Researcher: The target is the DUF4806 domain-containing protein from Macrosiphini, possibly just one domain of it.

Target sequence: MMLDKIFNQLNNQTNSNGDSHSLNHYDIPHITNANDLNEWEDTIKDSSYLSKIAQQLSLMGGHSISETVRKLMQRLFSDTFLVDYSFIGFKGKKTFSNLRSCDLIKLAVRKVPLFQNASDNEIEKPLKSFMAQASARLKFKTKVIPSTNSENTDSEKDL

Starting minibinder: MFSEEDVDKVMQLFFDSGDIEEAIDKAAELIKNGGNSSLASVLLYMATENLEDLENQGDEDGEELIENYAKLIELVEAFLN

Computed backbone of the complex, before any changes:
């Protein structure tokens, strides 16, 4: 796990040409599958690293907790990944609430000064809503983007 | 079927927002202040698809969203009639 995948982000971090003022800038992946998640979760098990990533992510803070959570979730996860998850793992879906990534999002929100006192519920509500709508976002995007010859099953069902 | 401009407006309004209640309030204002039947039809389609998807999931986390999308559908249908 550790060495073959870390290849990984270290090389990507060194490819950031011309960004000398971002010396403490950490490369944050975009998670699209279970393997990406497993590698990321292992990386952020370290609390010091988690805190540094949360600080970097907090710079994305929006005008509200809900907006901040949406930006963080979009930055970290694809909708194709999120459709397999729910917060507590309802109906055989995988559990999001026990991930280090969930802890990361809460910490990043609380590192935005305006939101430092945000409760778990205030962060979890928009997070749950964002995950619950992942399937619909995928379906709506599919119907807007022209289907070519591929068999995208949900492309057109309206009469 | 749908104009790309109206689809883009709906995408920006709902799928870039982090709060569905805020998005519904903005949609109501958009229809009230200058909406047209084309935009309203895209909103109706999107809200109906989201409502059906949430009902099929059956997750209690989606119950408030279902209520909010049902309200949006009522607003849009009233405009279209």
């Amino acid at each position: 796990m550790m060495l073959d995948k870390i290849f990984n982000q270290l090389n990507n971090q060194t490819n950031s040409n011309g960004d000398s003022h971002s010396l403490n800038h950490y490369d944050i992946p975009h998670i699209t599958n279970a393997n990406d998640l497993n590698e990321w979760e292992d990386t952020i098990k370290d609390s010091s690293y988690l805190s540094k990533i949360a600080q970097q992510l907090s710079l994305m803070g929006g005008h509200s907790i809900s907006e901040t959570v949406r930006k963080l979730m979009q930055r970290l996860f694809s909708d194709t990944f999120l459709v397999d998850y729910s917060f507590i793992g309802f109906k055989g879906k995988k559990t999001f609430s026990n991930l280090r990534s969930c802890d990361l999002i809460k910490l990043a929100v609380r590192k935005v000064p305006l939101f430092q006192n945000a409760s778990d519920n205030e962060i979890e509500k928009p997070l749950k809503s964002f995950m619950a709508q992942a399937s619909a976002r995928l379906k709506f995007k599919t119907k807007v983007i022209p289907s070519t010859n591929s068999e995208n099953t949900d492309s057109e069902k309206d009469l | 079927m749908f104009s790309e401009e109206d689809v883009d407006k709906v995408m920006q309004l709902f799928f870039d927002s982090g709060d569905i209640e805020e998005a519904i309030d903005k949609a109501a204002e958009l229809i009230k202040n200058g909406g047209n039947s084309s935009l309203a039809s895209v909103l109706l389609y999107m809200a109906t698809e989201n409502l059906e998807d949430l009902e099929n999931q059956g997750d209690e986390d989606g119950e408030e969203l279902i209520e909010n999308y049902a309200k949006l559908i009522e607003l849009v249908e009233a405009f279209l009639n």

Modeller: All structures and binding changes here are computed predictions, not measurements.

Researcher: What does E21R/D53A/D61N do to the binder?

Modeller: It is predicted to be harmful, and the binder can no longer be placed reliably. Beforehand, its Asp53 in helix 3 hydrogen-bonds to target Ser135, its Asp61 in helix 4 forms a salt bridge with target Lys128, and its Glu21 has no lasting contact. Removing these acids may suit a lysine-rich surface poorly, though no edit is isolated.

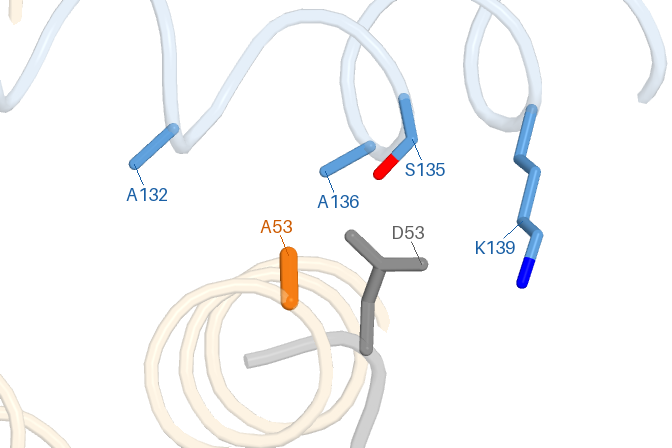
D53A beside target Ala132, Ser135, Ala136 and Lys139, with the old side chain gray, the new one orange and the target blue. These views use one predicted model apiece and draw its polar contacts as dashes; only those that persist from model to model count as bonds in the text.

Researcher: What about M11L/E21K/M46Q?

Modeller: That is expected to be a weaker binder. Met11 in helix 1 rests against target Phe140 and Lys141, whereas the shorter, branched leucine holds neither. Binder Gln46 still meets Phe140, as methionine does, but is more polar, and Lys21 finds no partner. Poorer hydrophobic cover for Phe140 is a plausible cause.

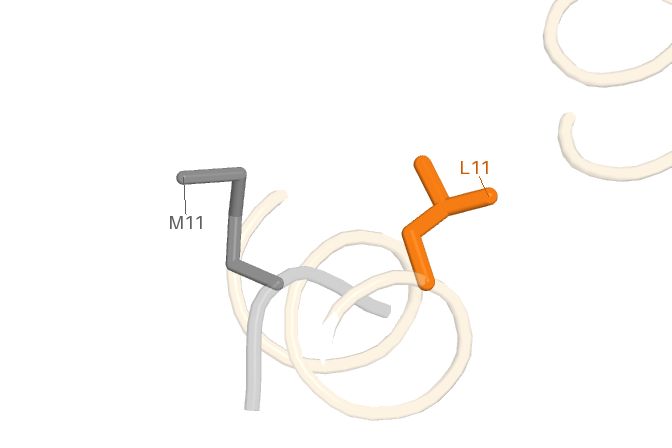
M11L, with the old binder laid onto the new pose and no target residue near enough to draw.

Researcher: And Q57H alone?

Modeller: A predicted loss. Gln57 in helix 3 hydrogen-bonds through its backbone to target Lys91, and also bonds to the backbone of target Ala132. Histidine keeps neither link and only grazes target Lys93. Its ring probably cannot match the reach of a flexible amide.

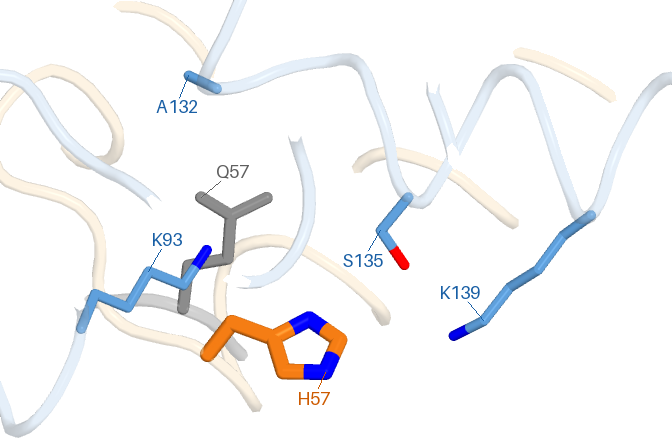
Q57H with target Lys93, Ala132, Ser135 and Lys139.

Researcher: How does L65F fare?

Modeller: It is predicted to be harmful. Leu65 in helix 4 lies against target Ser129 and Gln133, while phenylalanine keeps only Ser129. The flat ring seems to fit this spot less well than leucine.

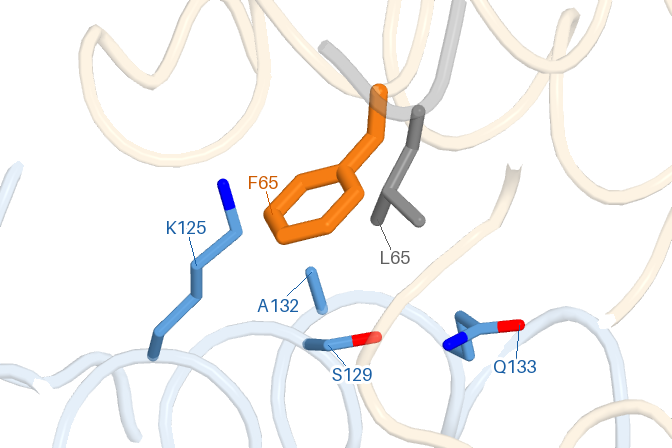
L65F with target Lys125, Ser129, Ala132 and Gln133.

Researcher: Suppose it comes as part of F15M/L65F/Y69F?

Modeller: The result is expected to be a weaker binder, and the pose shifts. Phe15 in helix 1 lies on target Arg137 and Phe140, but methionine moves over to target Arg70, Gln74 and Phe130. Binder Phe65 meets target Lys125 and Ser129. Binder Phe69 still touches target Gln133 but lacks the hydroxyl for tyrosine's hydrogen bond. Since L65F is unfavorable alone, the other edits' share is unclear.

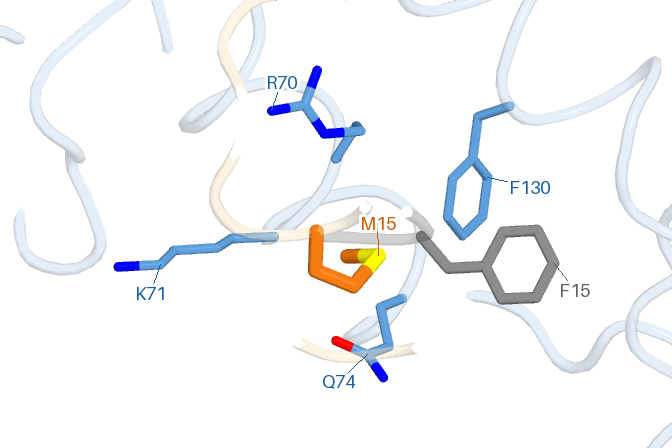
F15M with target Arg70, Lys71, Gln74 and Phe130, the old binder laid onto the new pose.

Researcher: What happens with E21L/Y45F/G58D?

Modeller: This is a predicted loss. Binder position 21 stays unengaged, and Phe45 keeps tyrosine's contacts with target Phe140 and Lys143. Loop residue Gly58 brushes target Phe90 and Lys91, which aspartate does not. Its binder neighbors Gln57 and Asp59 lose hold of Lys91 and Phe90 respectively, so the loop may need glycine's flexibility. The salt bridge from binder Glu64 to target Lys125 also disappears.

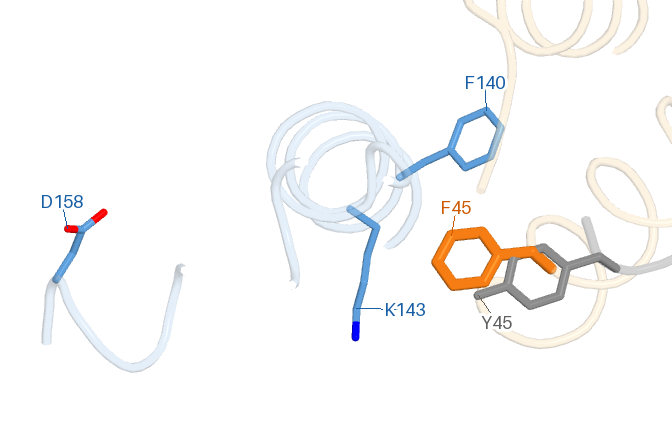
Y45F with target Phe140, Lys143 and Asp158.

Researcher: Does M1A matter?

Modeller: It is predicted to be harmless, with no real gain. Neither side chain at the binder's N terminus has a steady partner. The starting sequence remains the best design so far.

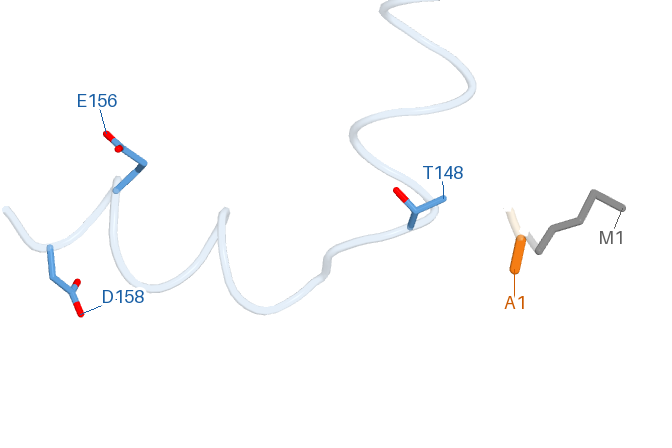
M1A with target Thr148, Glu156 and Asp158.

Researcher: What about F14L?

Modeller: That is predicted to be helpful and becomes the best design so far. Neither residue at this helix 1 position makes lasting target contact, so the effect is probably indirect. Binder Phe15 gains target Gln133 and binder Glu49 gains target Phe140, while binder Val7 leaves Phe140 and Tyr45 stops packing against target Lys143. The smaller side chain may let the helices settle differently.

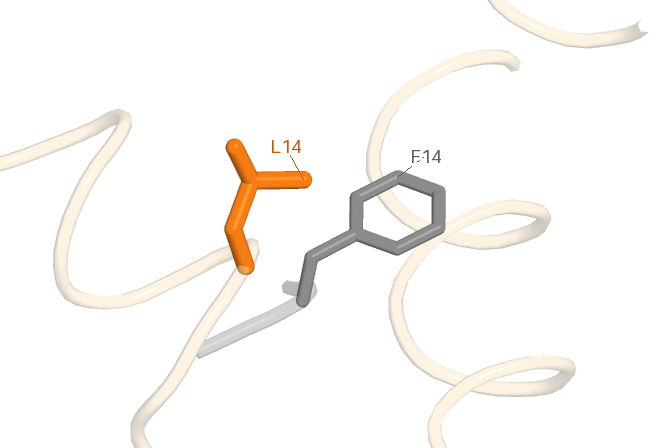
F14L, with no target residue near enough to draw.

Researcher: On top of that, V7R/E22L/D61E?

Modeller: A large predicted gain, so all three edits are carried forward. Binder Asp61 reaches only target Lys128. Glutamate, one carbon longer, gives up that salt bridge but still lies against Lys128, touches target Phe87, and hydrogen-bonds to the backbone of Phe87 and Ile88 in a target loop. Binder Arg7 meets target Ile145 as valine does, and position 22 stays out of contact. Binder Glu21 also gains a salt bridge with target Lys125, and Gln57 a hydrogen bond to target Lys93. Glutamate's reach is an attractive explanation, but it is not tested alone.

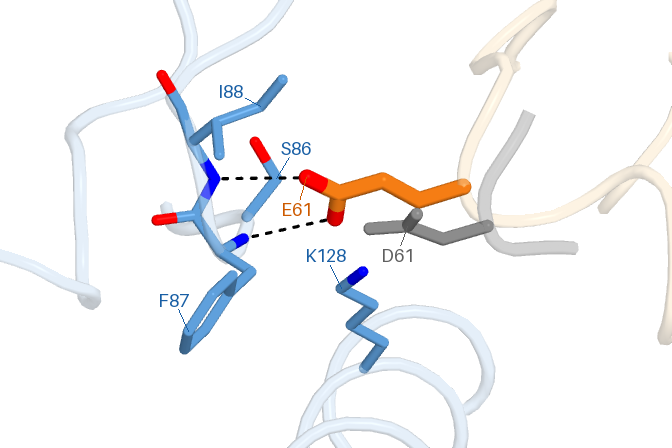
D61E with target Ser86, Phe87, Ile88 and Lys128.

Researcher: From this design, what does F15H do?

Modeller: It is expected to be a much weaker binder. Phe15 spans target Gln133, Arg137 and Phe140, and the smaller, more polar histidine loses Phe140. Binder Ser17 also loses its backbone hydrogen bond with target Glu67, and Glu21 its salt bridge. This single edit suggests the position needs a large nonpolar ring.

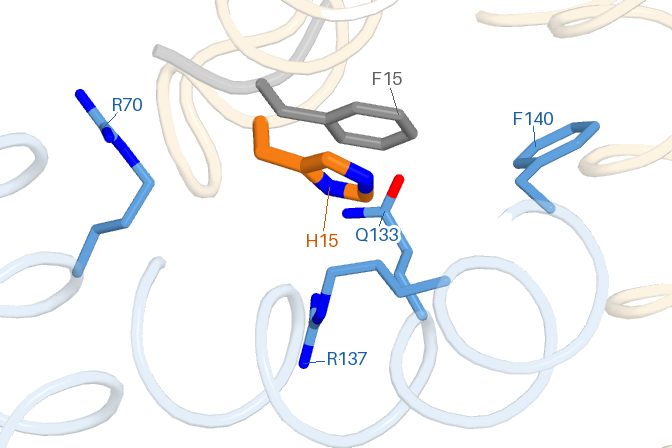
F15H with target Arg70, Gln133, Arg137 and Phe140.

Researcher: And combined, as E4P/F15H/E64R?

Modeller: That is predicted to be very harmful, with no dependable pose. F15H may be enough to explain it. In addition, arginine replaces binder Glu64, putting a like charge where there was a salt bridge with target Lys125. Binder Glu4 has no steady partner, but proline could disturb helix 1.

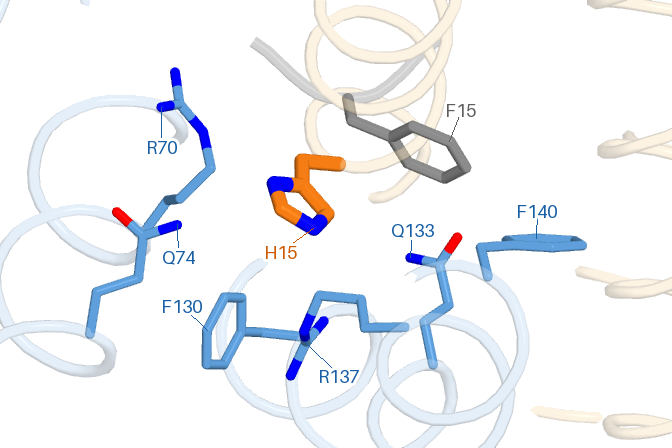
F15H in the combined variant, with target Arg70, Gln74, Phe130, Gln133, Arg137 and Phe140.

Researcher: How about G35A/M46V/E49R?

Modeller: It gives a large predicted loss. Binder loop position 35 makes no contact either way. In helix 3, Val46 still meets target Phe140, but Arg49 only skims the ring that Glu49 lies against. Binder Phe15 loses Phe140 too, and Asn50 loses its hydrogen bond to target Gln133. The packing around Phe140 appears to loosen, though the responsible edit is uncertain.

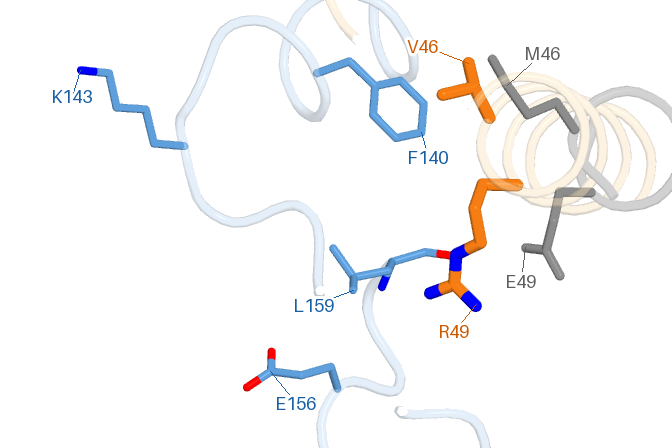
E49R and M46V with target Phe140, Lys143, Glu156 and Leu159.

Researcher: What does M1G/M11W/M46V give?

Modeller: It is expected to be a far weaker binder. Gly1 drops a faint contact with target Pro146. Trp11 adds target Arg137 and Lys141 to methionine's contact with Phe140, which Val46 also retains. Yet binder Glu49 leaves Phe140 and the Asn50 hydrogen bond goes. Both variants with M46V lose that bond, so a short, branched residue may fit poorly here, but tryptophan's bulk could also contribute.

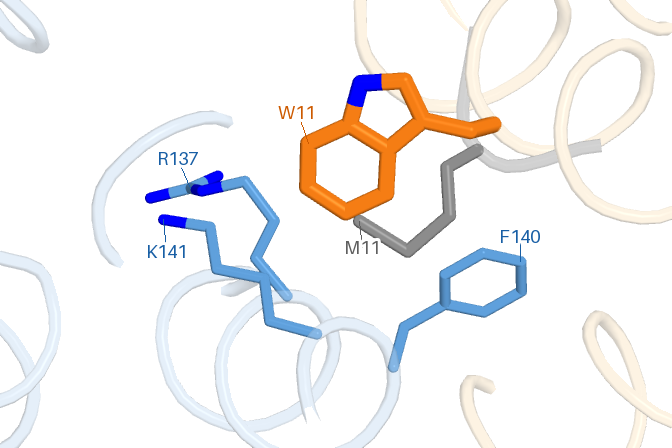
M11W with target Arg137, Phe140 and Lys141.

Researcher: And E4Y/E49Q/E61K?

Modeller: That is predicted to be strongly harmful. Binder Tyr4 merely grazes target Asn149, while Gln49 keeps target Phe140 and adds a hydrogen bond to target Lys139. Binder Lys61 still touches target Lys128 but loses the loop at Phe87 and Ile88. Lysine cannot accept hydrogen bonds from backbone amides and brings positive charge beside Lys128, making it a likely contributor.

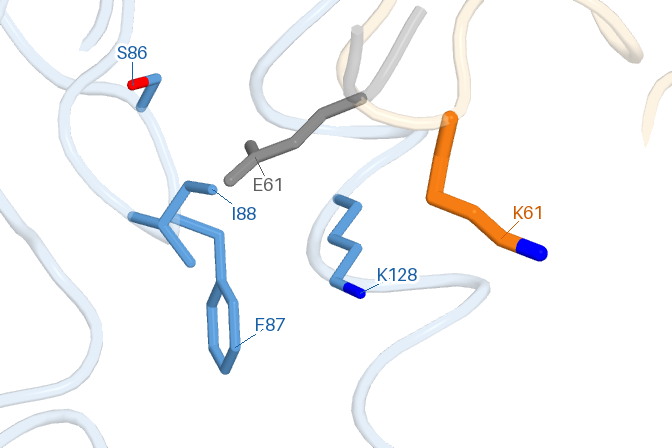
E61K with target Ser86, Phe87, Ile88 and Lys128.

Researcher: What about D16G/I20P/M46Q?

Modeller: A large predicted loss, with a shifted pose. Binder loop residue Asp16 hydrogen-bonds through its backbone to target Arg70, which glycine only brushes, and neighboring Ser17 loses its link to target Glu67. Pro20 replaces an unengaged isoleucine in helix 2 and grazes target Ser129 and Gln133. Binder Gln46 loses target Phe140. Glycine and proline may reshape this stretch of backbone, though their effect cannot be separated from that of M46Q.

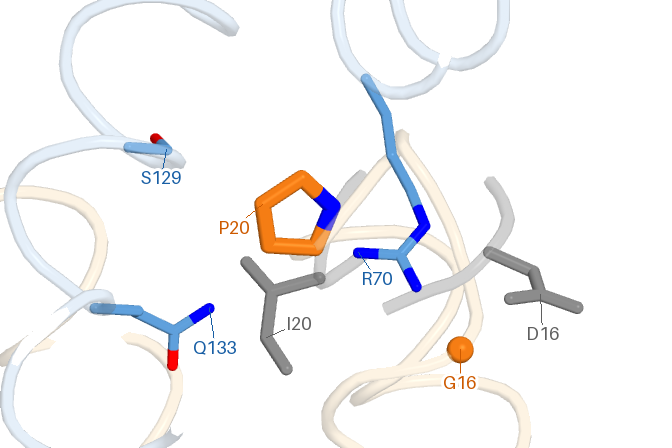
D16G and I20P with target Arg70, Ser129 and Gln133.

Researcher: And F2Y?

Modeller: It is predicted to be harmless but no improvement, so it is not kept. Either ring at the binder's N-terminal end makes only glancing contact with target Ile145. Binder Arg7 gains a hydrogen bond to the backbone of target Phe140, and Met11 reaches target Arg137, without evident benefit.

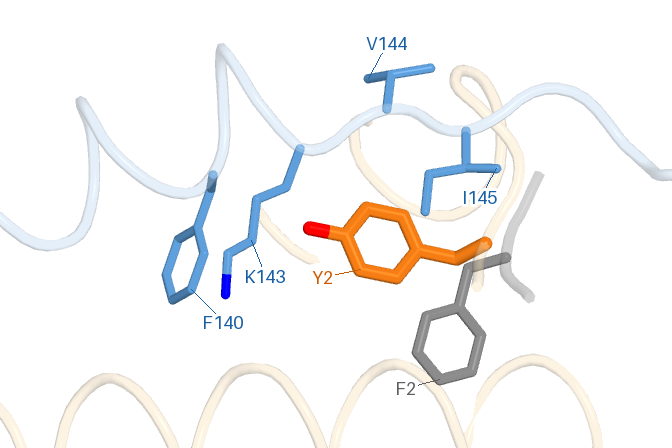
F2Y with target Phe140, Lys143, Val144 and Ile145.

Researcher: Which design is best overall?

Modeller: The one carrying V7R/F14L/E22L/D61E. It is expected to be a much stronger binder than the start, and its modelled interface is confident.

Final sequence: MFSEEDRDKVMQLLFDSGDIELAIDKAAELIKNGGNSSLASVLLYMATENLEDLENQGDEEGEELIENYAKLIELVEAFLN

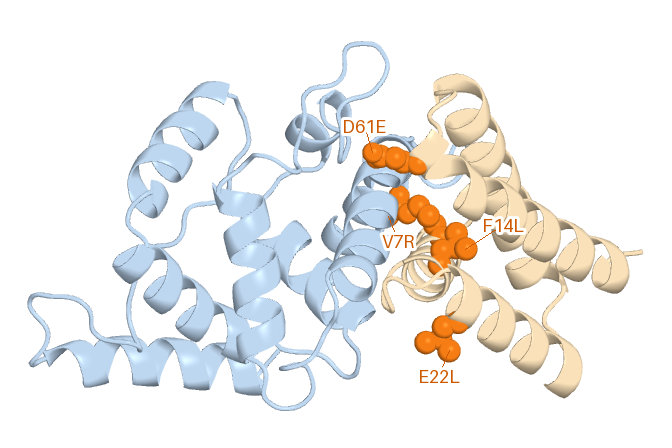
The final complex, with the target pale blue, the binder pale orange and side chains that differ from the start as orange spheres.

Researcher: So what does this target want from a binder?

Modeller: The predictions favor surrounding target Phe140 with binder Met11, Phe15, Met46 and Glu49, with leucine at nearby position 14. Phe15 has direct support from a single edit, as do Gln57, which bonds to target Lys93 and Ala132, and Leu65, which fits against target Ser129 and Gln133. Binder Asn50 and Tyr69 supply hydrogen bonds to Gln133, and the backbone at 16 and 17 holds target Arg70 and Glu67.

They also favor acids facing the target's lysines: Glu21 and Glu64 at Lys125, Asp53 at Lys139, and Glu61 beside Lys128, long enough to reach the backbone of Phe87 and Ile88. That evidence comes from combined edits and is less certain.

They disfavor histidine at binder positions 15 and 57 and phenylalanine at 65. More tentatively, they argue against reversing those acidic charges, replacing the methionines around Phe140, or adding or removing glycine and proline in and beside the contacting loops.